# Fitting a minibinder to an OB-fold surface

How can a small helical protein cover exposed aromatic rings while satisfying the charges and backbone groups around them? That is the problem posed by this site, a patch of strands and loops on oligonucleotide/oligosaccharide-binding fold containing 2B from Nosematidae.

Target sequence: MANKISELTDYQKNINIEFIIVKLIDKNTTKDNDIVNTYLVADETGVIEASVWNEDINVGDIIYFYDAYTSVFKEKRRLFMSGNGYLRRVGRIRKEFVELENEVINSS

Starting minibinder, 85 residues: NRRAKREAFEALSAEELLSLAESMEKAGFMSPEMVRGGDINLLIDQLAFLLFVLMDQNPEIRKVVEEMEEIVKKVYEKLAELESQ

The predicted pose of the binder on its target:
Amino acid sequence: MANKISELTDYQKNINIEFIIVKLIDKNTTKDNDIVNTYLVADETGVIEASVWNEDINVGDIIYFYDAYTSVFKEKRRLFMSGNGYLRRVGRIRKEFVELENEVINSS
Amino acid sequence: NRRAKREAFEALSAEELLSLAESMEKAGFMSPEMVRGGDINLLIDQLAFLLFVLMDQNPEIRKVVEEMEEIVKKVYEKLAELESQ
């Protein structure tokens, strides 16, 4: 059974969790060209920061993490994928379509 | 290379690894449970994140690295060896 963000604790292992990518917070490239991005992610219960190595994911993507864990950095919980974990893109939000409908209505 | 970064910590003894982890814990970058919870793979993954991803932009992490210079040098040298292959 998948976890919810509100249920997470500061040192939790074997986490399977689904969320949407809300925002890119930070982009890091190491000297040897690993890409490690930190995202704000959300589900219906809350938000958390997630740091991801070498994955091509975008704001609006709905992501399922397998075998994730949590850690604490400067008193703030953060989600990571373990070395054996992986993610799947299971869908995405169609934000652009909704925004176009709202704009047409409001400009009329 | 993420795998190489984690493998570089094999250059450290268990005592050296724990000492580095405890220094990061004292500075506020790692929970006691991460340091002493017994999952060495997660511990190494977190140390790799702190050392190789965050250190350049975080002066508090840099201070820990400077205090642990001899231990951190072993990791850097091992990583350079692994990446030269």

All structures and binding outcomes here are computed rather than measured, and may be mistaken. Each variant edits the reference, meaning the best binder so far, and its edits carry forward only where stated.

## 1. Ser31Lys/Leu50Phe

Problem: Is Ser31Lys/Leu50Phe a gain, a loss or neutral for binding?

Solution: Neutral, by prediction. Loop residue Ser31 only grazes target Tyr11, whereas lysine rests against it and forms a salt bridge with target Glu75. In helix 4, either side chain at position 50 meets target Phe73. The added contacts bring no net benefit.

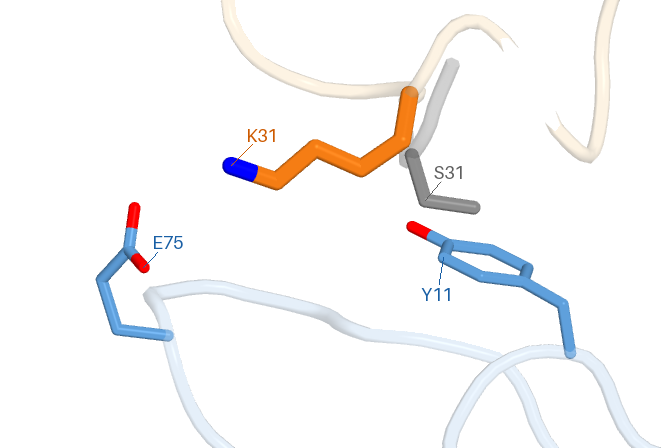
Ser31Lys, with the old side chain gray, the new one orange, and target Tyr11 and Glu75 blue. These views use one predicted model apiece and draw its polar contacts as dashes; the text goes by what most predictions agree on, which may be fewer bonds.

## 2. Gly37Ala

Problem: Should we worry that Gly37Ala harms binding?

Solution: No, it is predicted to enhance it. The added methyl in helix 3 settles against target Tyr11, which glycine hardly reaches. Binder Met30 gains a backbone hydrogen bond with target Val72, and binder Ser31 bonds to target Asp10 and Ser71, although binder Gln46 loses its bond to that serine. Alanine may steady the helix and neighboring loop. This variant becomes the reference.

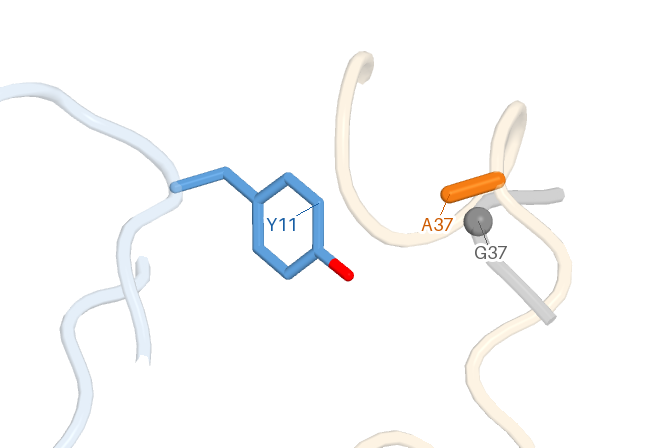
Gly37Ala beside target Tyr11.

## 3. Phe49Tyr

Problem: Is the Phe49Tyr variant a better binder than the reference?

Solution: No, it is modelled as far poorer. Phe49 in helix 4 lies against target Val36, Ser51 and Phe80. Tyrosine trades target Ser51 for Phe73 and hydrogen-bonds to target Arg78, while binder Met30 and Ser31 lose their hydrogen bonds. Accommodating the hydroxyl may shift the binder.

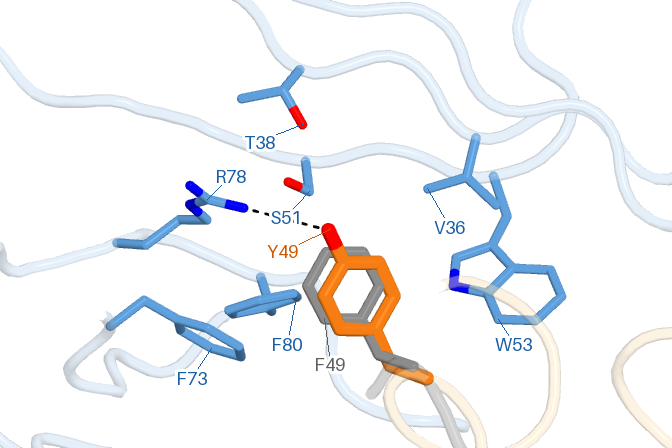
Phe49Tyr among target Val36, Ser51, Phe73, Arg78 and Phe80.

## 4. Asp39Val

Problem: True or false: Asp39Val would outperform the reference.

Solution: False, it is predicted to fall far short. Loop residue Asp39 hydrogen-bonds to target Tyr11 and forms a salt bridge with target Lys13. Valine's side chain can do neither, a likely cause, though the variant cannot be placed reliably.

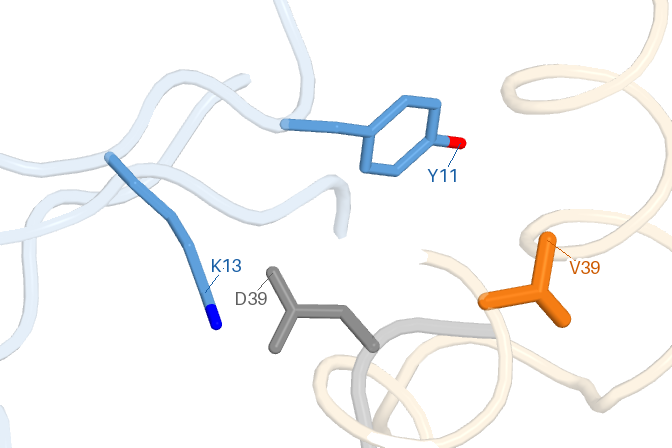
Asp39Val with target Tyr11 and Lys13.

## 5. Asn1Val

Problem: Does Asn1Val weaken or strengthen the binder's grip?

Solution: It weakens the predicted grip. Either residue at the binder's N-terminus hydrogen-bonds through its backbone to target Asp32 and Asp34, so the contacts do not explain the loss.

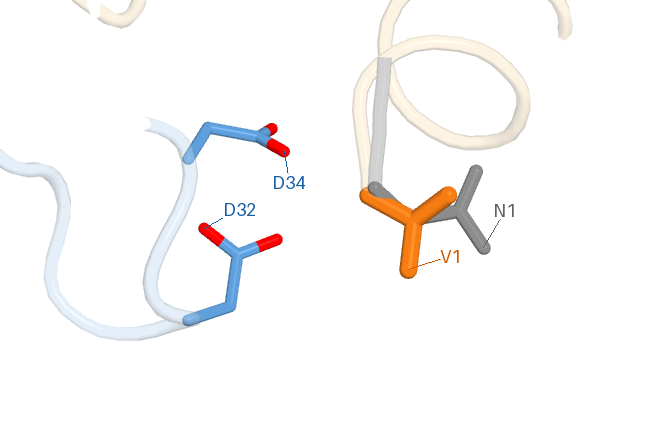
Asn1Val with target Asp32 and Asp34.

## 6. Glu69Pro

Problem: Is the binder worse after Glu69Pro?

Solution: No, computed binding is about the same. Neither residue makes lasting contact with the target from helix 6. Proline often disrupts helices, but no penalty shows here.

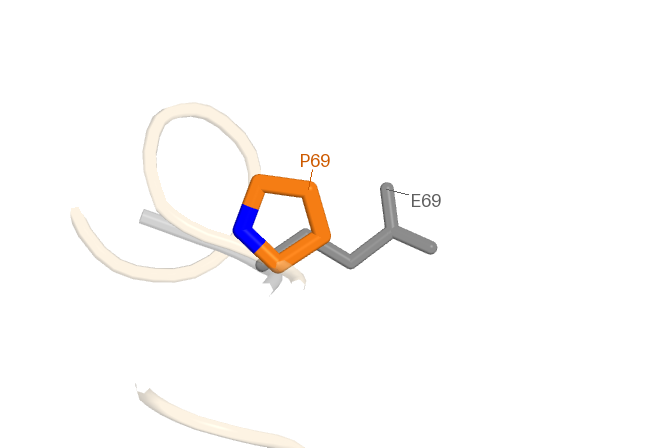
Glu69Pro, with no target residue near enough to draw.

## 7. Asp45Glu/Asp56Asn

Problem: Label Asp45Glu/Asp56Asn as gain, loss or neutral.

Solution: A large predicted loss. Asp45 in helix 4 touches and hydrogen-bonds to target Tyr69, while the longer glutamate bonds instead to the backbone of target Gly83. Binder Ser31 and Asp39 lose bonds to target Asp10 and Tyr11, respectively. Position 56 skims target Lys31 either way, making Asp45Glu the likelier cause, though it is not isolated.

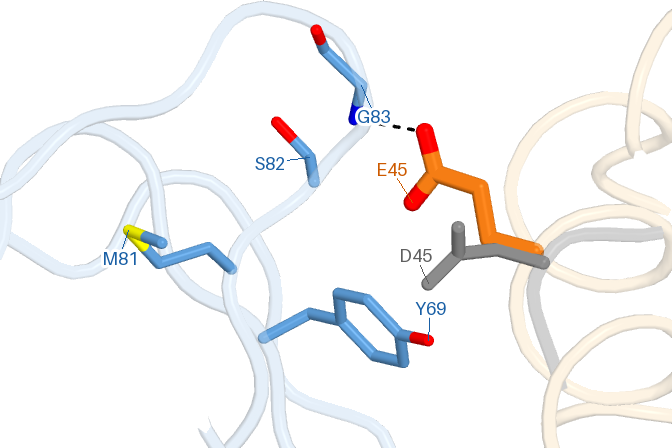
Asp45Glu with target Tyr69 and Gly83.

## 8. Arg2Gln/Asp45Ser

Problem: Is Arg2Gln/Asp45Ser cause for concern?

Solution: Yes, binding is predicted to worsen greatly. Arg2 in helix 1 lies against target Trp53 and bonds to the backbone of target Met81, while binder Asp45 engages target Tyr69. The shorter replacements may not reach these partners, but the variant's placement is uncertain and neither edit can be singled out.

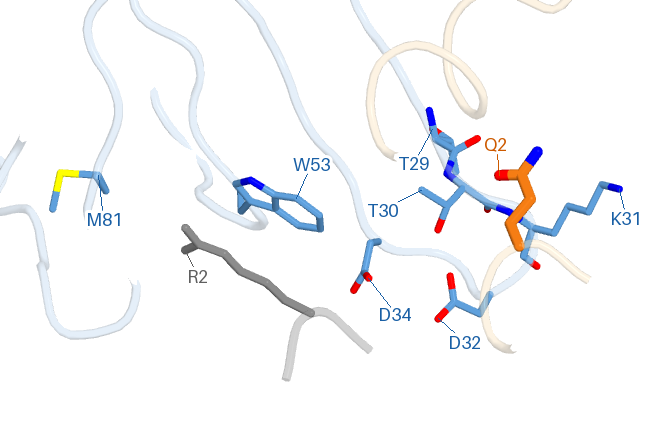
Arg2Gln laid onto the reference pose, near target Asp34, Trp53 and Met81.

## 9. Ser31Lys

Problem: Does Ser31Lys alone make a better binder than the reference?

Solution: No, a far poorer one is predicted. Ser31 now hydrogen-bonds to the backbone of target Asp10 and, through its own backbone, to target Ser71. Lysine instead leans on target Tyr11 and Val72, and the loop loses backbone bonds to target Val72 and Lys74. Variant 1 may have tolerated lysine because the serine's bonds had not yet formed, although it also carried Leu50Phe.

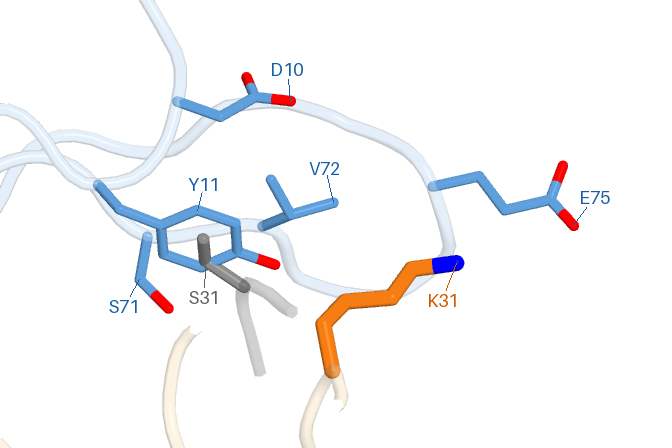
Ser31Lys with target Asp10, Tyr11, Ser71 and Val72.

## 10. Phe29Ile/Ser31Thr

Problem: True or false: Phe29Ile/Ser31Thr would beat the reference.

Solution: False, it is expected to underperform badly. Phe29 rests on target Phe73 and Lys74, whereas isoleucine only brushes target Val72 and Phe73. Threonine leaves the serine's partners for target Tyr11, and backbone bonds to target Val72 and Lys74 disappear. Both replacements are beta-branched, which may distort this loop, but their effects cannot be separated.

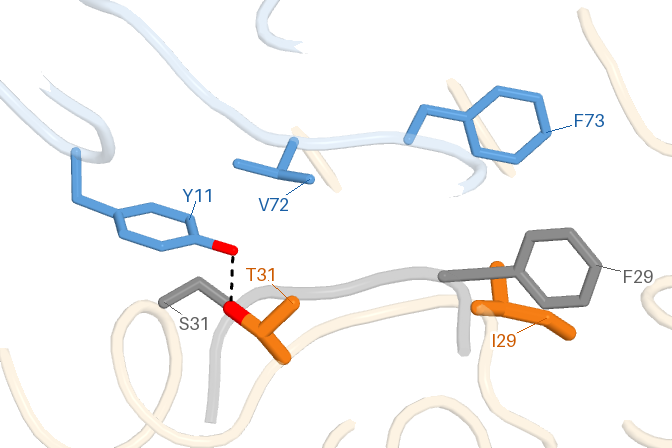
Phe29Ile/Ser31Thr near target Tyr11, Val72 and Phe73, with the old binder laid onto the new pose.

## 11. Gly28Lys

Problem: Would Gly28Lys loosen or tighten the grip?

Solution: It loosens the modelled grip sharply. Gly28 makes backbone hydrogen bonds with target Lys74 and Glu75, and the variant finds no dependable binding position. The loop may need a backbone shape that glycine adopts more easily than lysine.

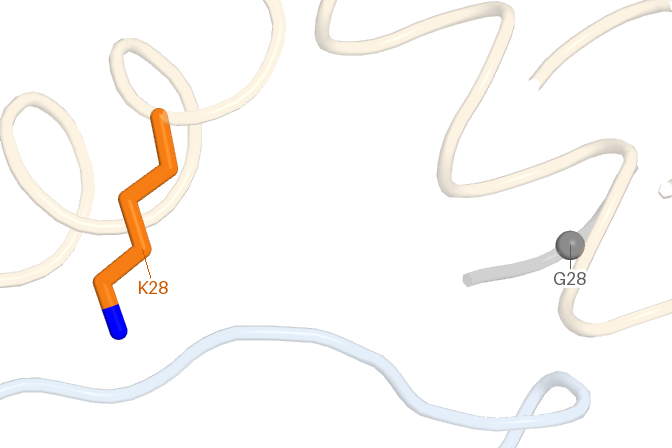
Gly28Lys laid onto the reference pose, with no target residue near enough to draw.

## 12. Met34Asn

Problem: Does Met34Asn leave the binder worse than the reference?

Solution: Yes, predicted binding is far worse. Met34 in helix 3 nestles against target Tyr11, Tyr69 and Ser71. Short, polar asparagine probably cannot fill this aromatic-lined space, though its own contacts are unresolved.

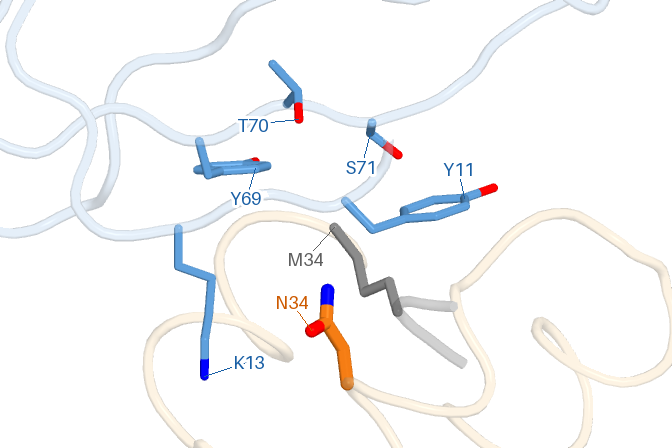
Met34Asn among target Tyr11, Tyr69 and Ser71.

## 13. Met30Tyr

Problem: Classify Met30Tyr as gain, loss or neutral.

Solution: A large computed loss. Met30 pairs its backbone with that of target Val72. Tyrosine loses this bond and scarcely reaches target Tyr11, while binder Gly28 and Ser31 also lose hydrogen bonds. The bulky ring may push the loop out of alignment.

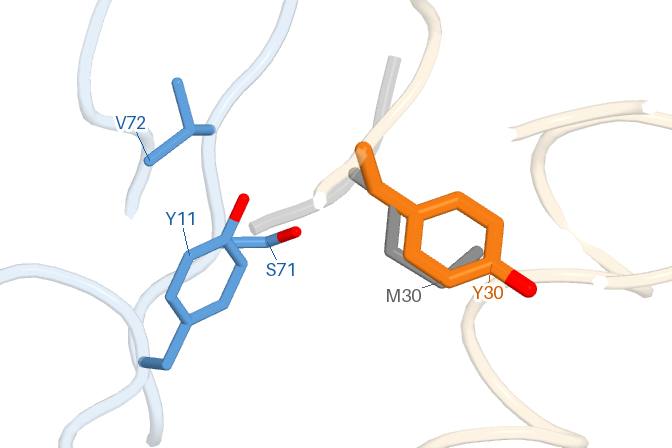
Met30Tyr with target Tyr11, Ser71 and Val72.

## 14. Asp39Glu

Problem: Should we worry about binding after Asp39Glu?

Solution: Yes, it is predicted to worsen severely, with no trustworthy placement. Glutamate keeps the charge but adds a methylene. Since valine also fares badly, engaging target Tyr11 and Lys13 seems to require both aspartate's carboxylate and its short reach.

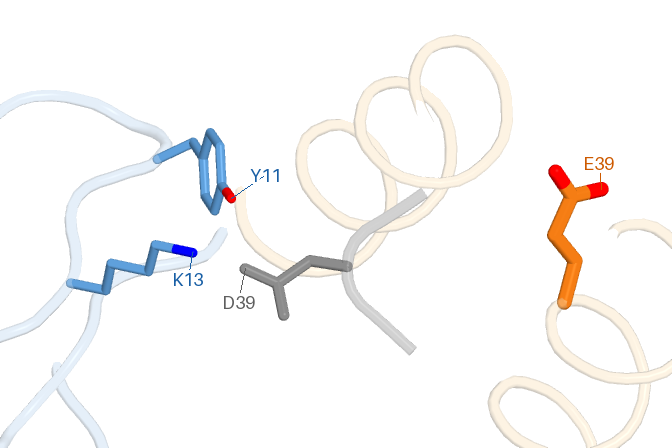
Asp39Glu laid onto the reference pose, beside target Tyr11 and Lys13.

## 15. Arg6Glu/Phe49His

Problem: Is Arg6Glu/Phe49His a better binder than the reference?

Solution: No, it is predicted to be much poorer, and its position is uncertain. Arg6 in helix 1 only skims target Gly83, while binder Phe49 covers target Val36, Ser51 and Phe80. Histidine, like tyrosine, may be too polar there, but the charge reversal could also contribute.

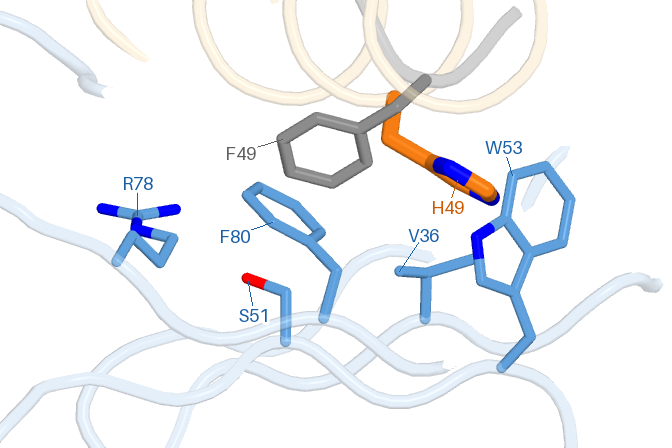
Phe49His laid onto the reference pose, near target Val36, Ser51 and Phe80.

## 16. Ala4Leu/Leu54Val

Problem: True or false: Ala4Leu/Leu54Val would outperform the reference.

Solution: True, it is predicted to bind better. Position 4 in helix 1 has no lasting target contact either way, and Val54 in helix 4 keeps leucine's contact with target Phe73. Binder Phe49 now also reaches that ring, and binder Asn58 hydrogen-bonds to target Lys74. The smaller valine may let the helix settle closer, but neither edit is tested alone. Both carry forward into the new reference.

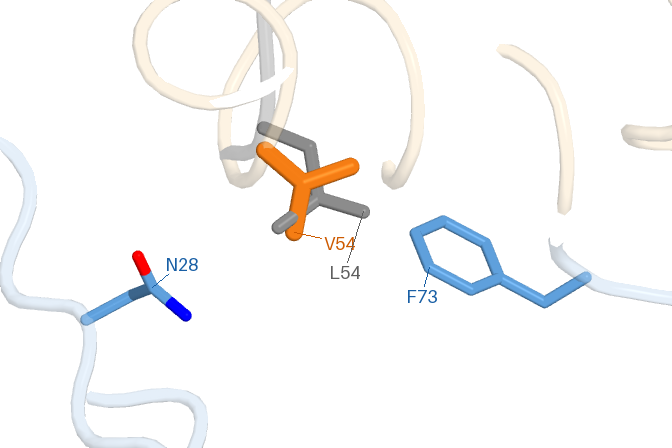
Leu54Val with target Asn28 and Phe73.

## 17. Arg2Met

Problem: Does Arg2Met strengthen or weaken the grip?

Solution: It weakens the computed grip. Methionine still lies against target Trp53, but arginine's hydrogen bonds to target Asp34 and Met81 vanish. Binder Lys5 also leaves that tryptophan, and gains along helix 4 apparently do not compensate. Nonpolar contact alone seems insufficient here.

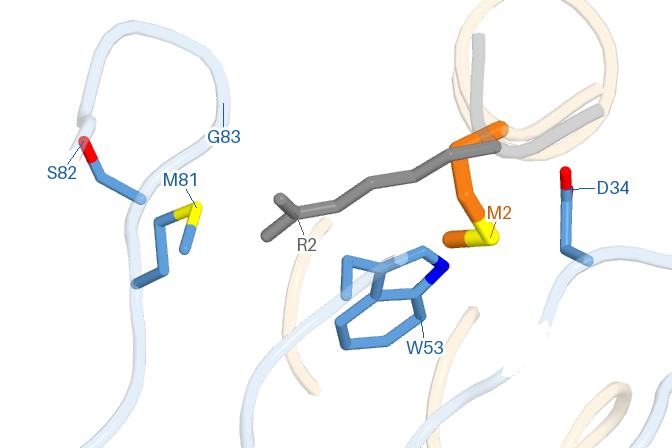
Arg2Met with target Asp34, Trp53 and Met81.

## What this target wants

The best design carries Ala4Leu/Gly37Ala/Leu54Val. It is predicted to bind far better than the start, with a confidently modelled interface.

Final sequence: NRRLKREAFEALSAEELLSLAESMEKAGFMSPEMVRAGDINLLIDQLAFLLFVVMDQNPEIRKVVEEMEEIVKKVYEKLAELESQ

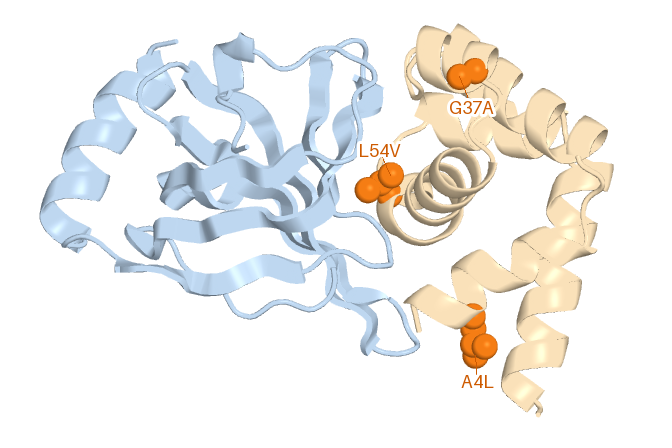
The final complex, with the target pale blue, the binder pale orange and the Ala4Leu/Gly37Ala/Leu54Val side chains as orange spheres.

The predictions favor a binder loop of Gly28, Phe29, Met30 and Ser31, whose backbone hydrogen-bonds along target Ser71 to Glu75. Around target Tyr11, they favor nonpolar Met34, small Ala37 and the short carboxylate of Asp39, which also pairs with target Lys13.

In helix 4, they favor keeping Asp45 beside target Tyr69, with hydrophobic Phe49 and Val54 against target Phe73, the valine being supported only together with Leu4. At the N-terminus, they favor Asn1 and an Arg2 that both covers target Trp53 and donates hydrogen bonds.

They disfavor extra bulk in the bonded loop, polar replacements at positions 34 and 49, and a longer acid at 39 and probably 45. A new contact seems a poor trade when it costs the loop its backbone pairing.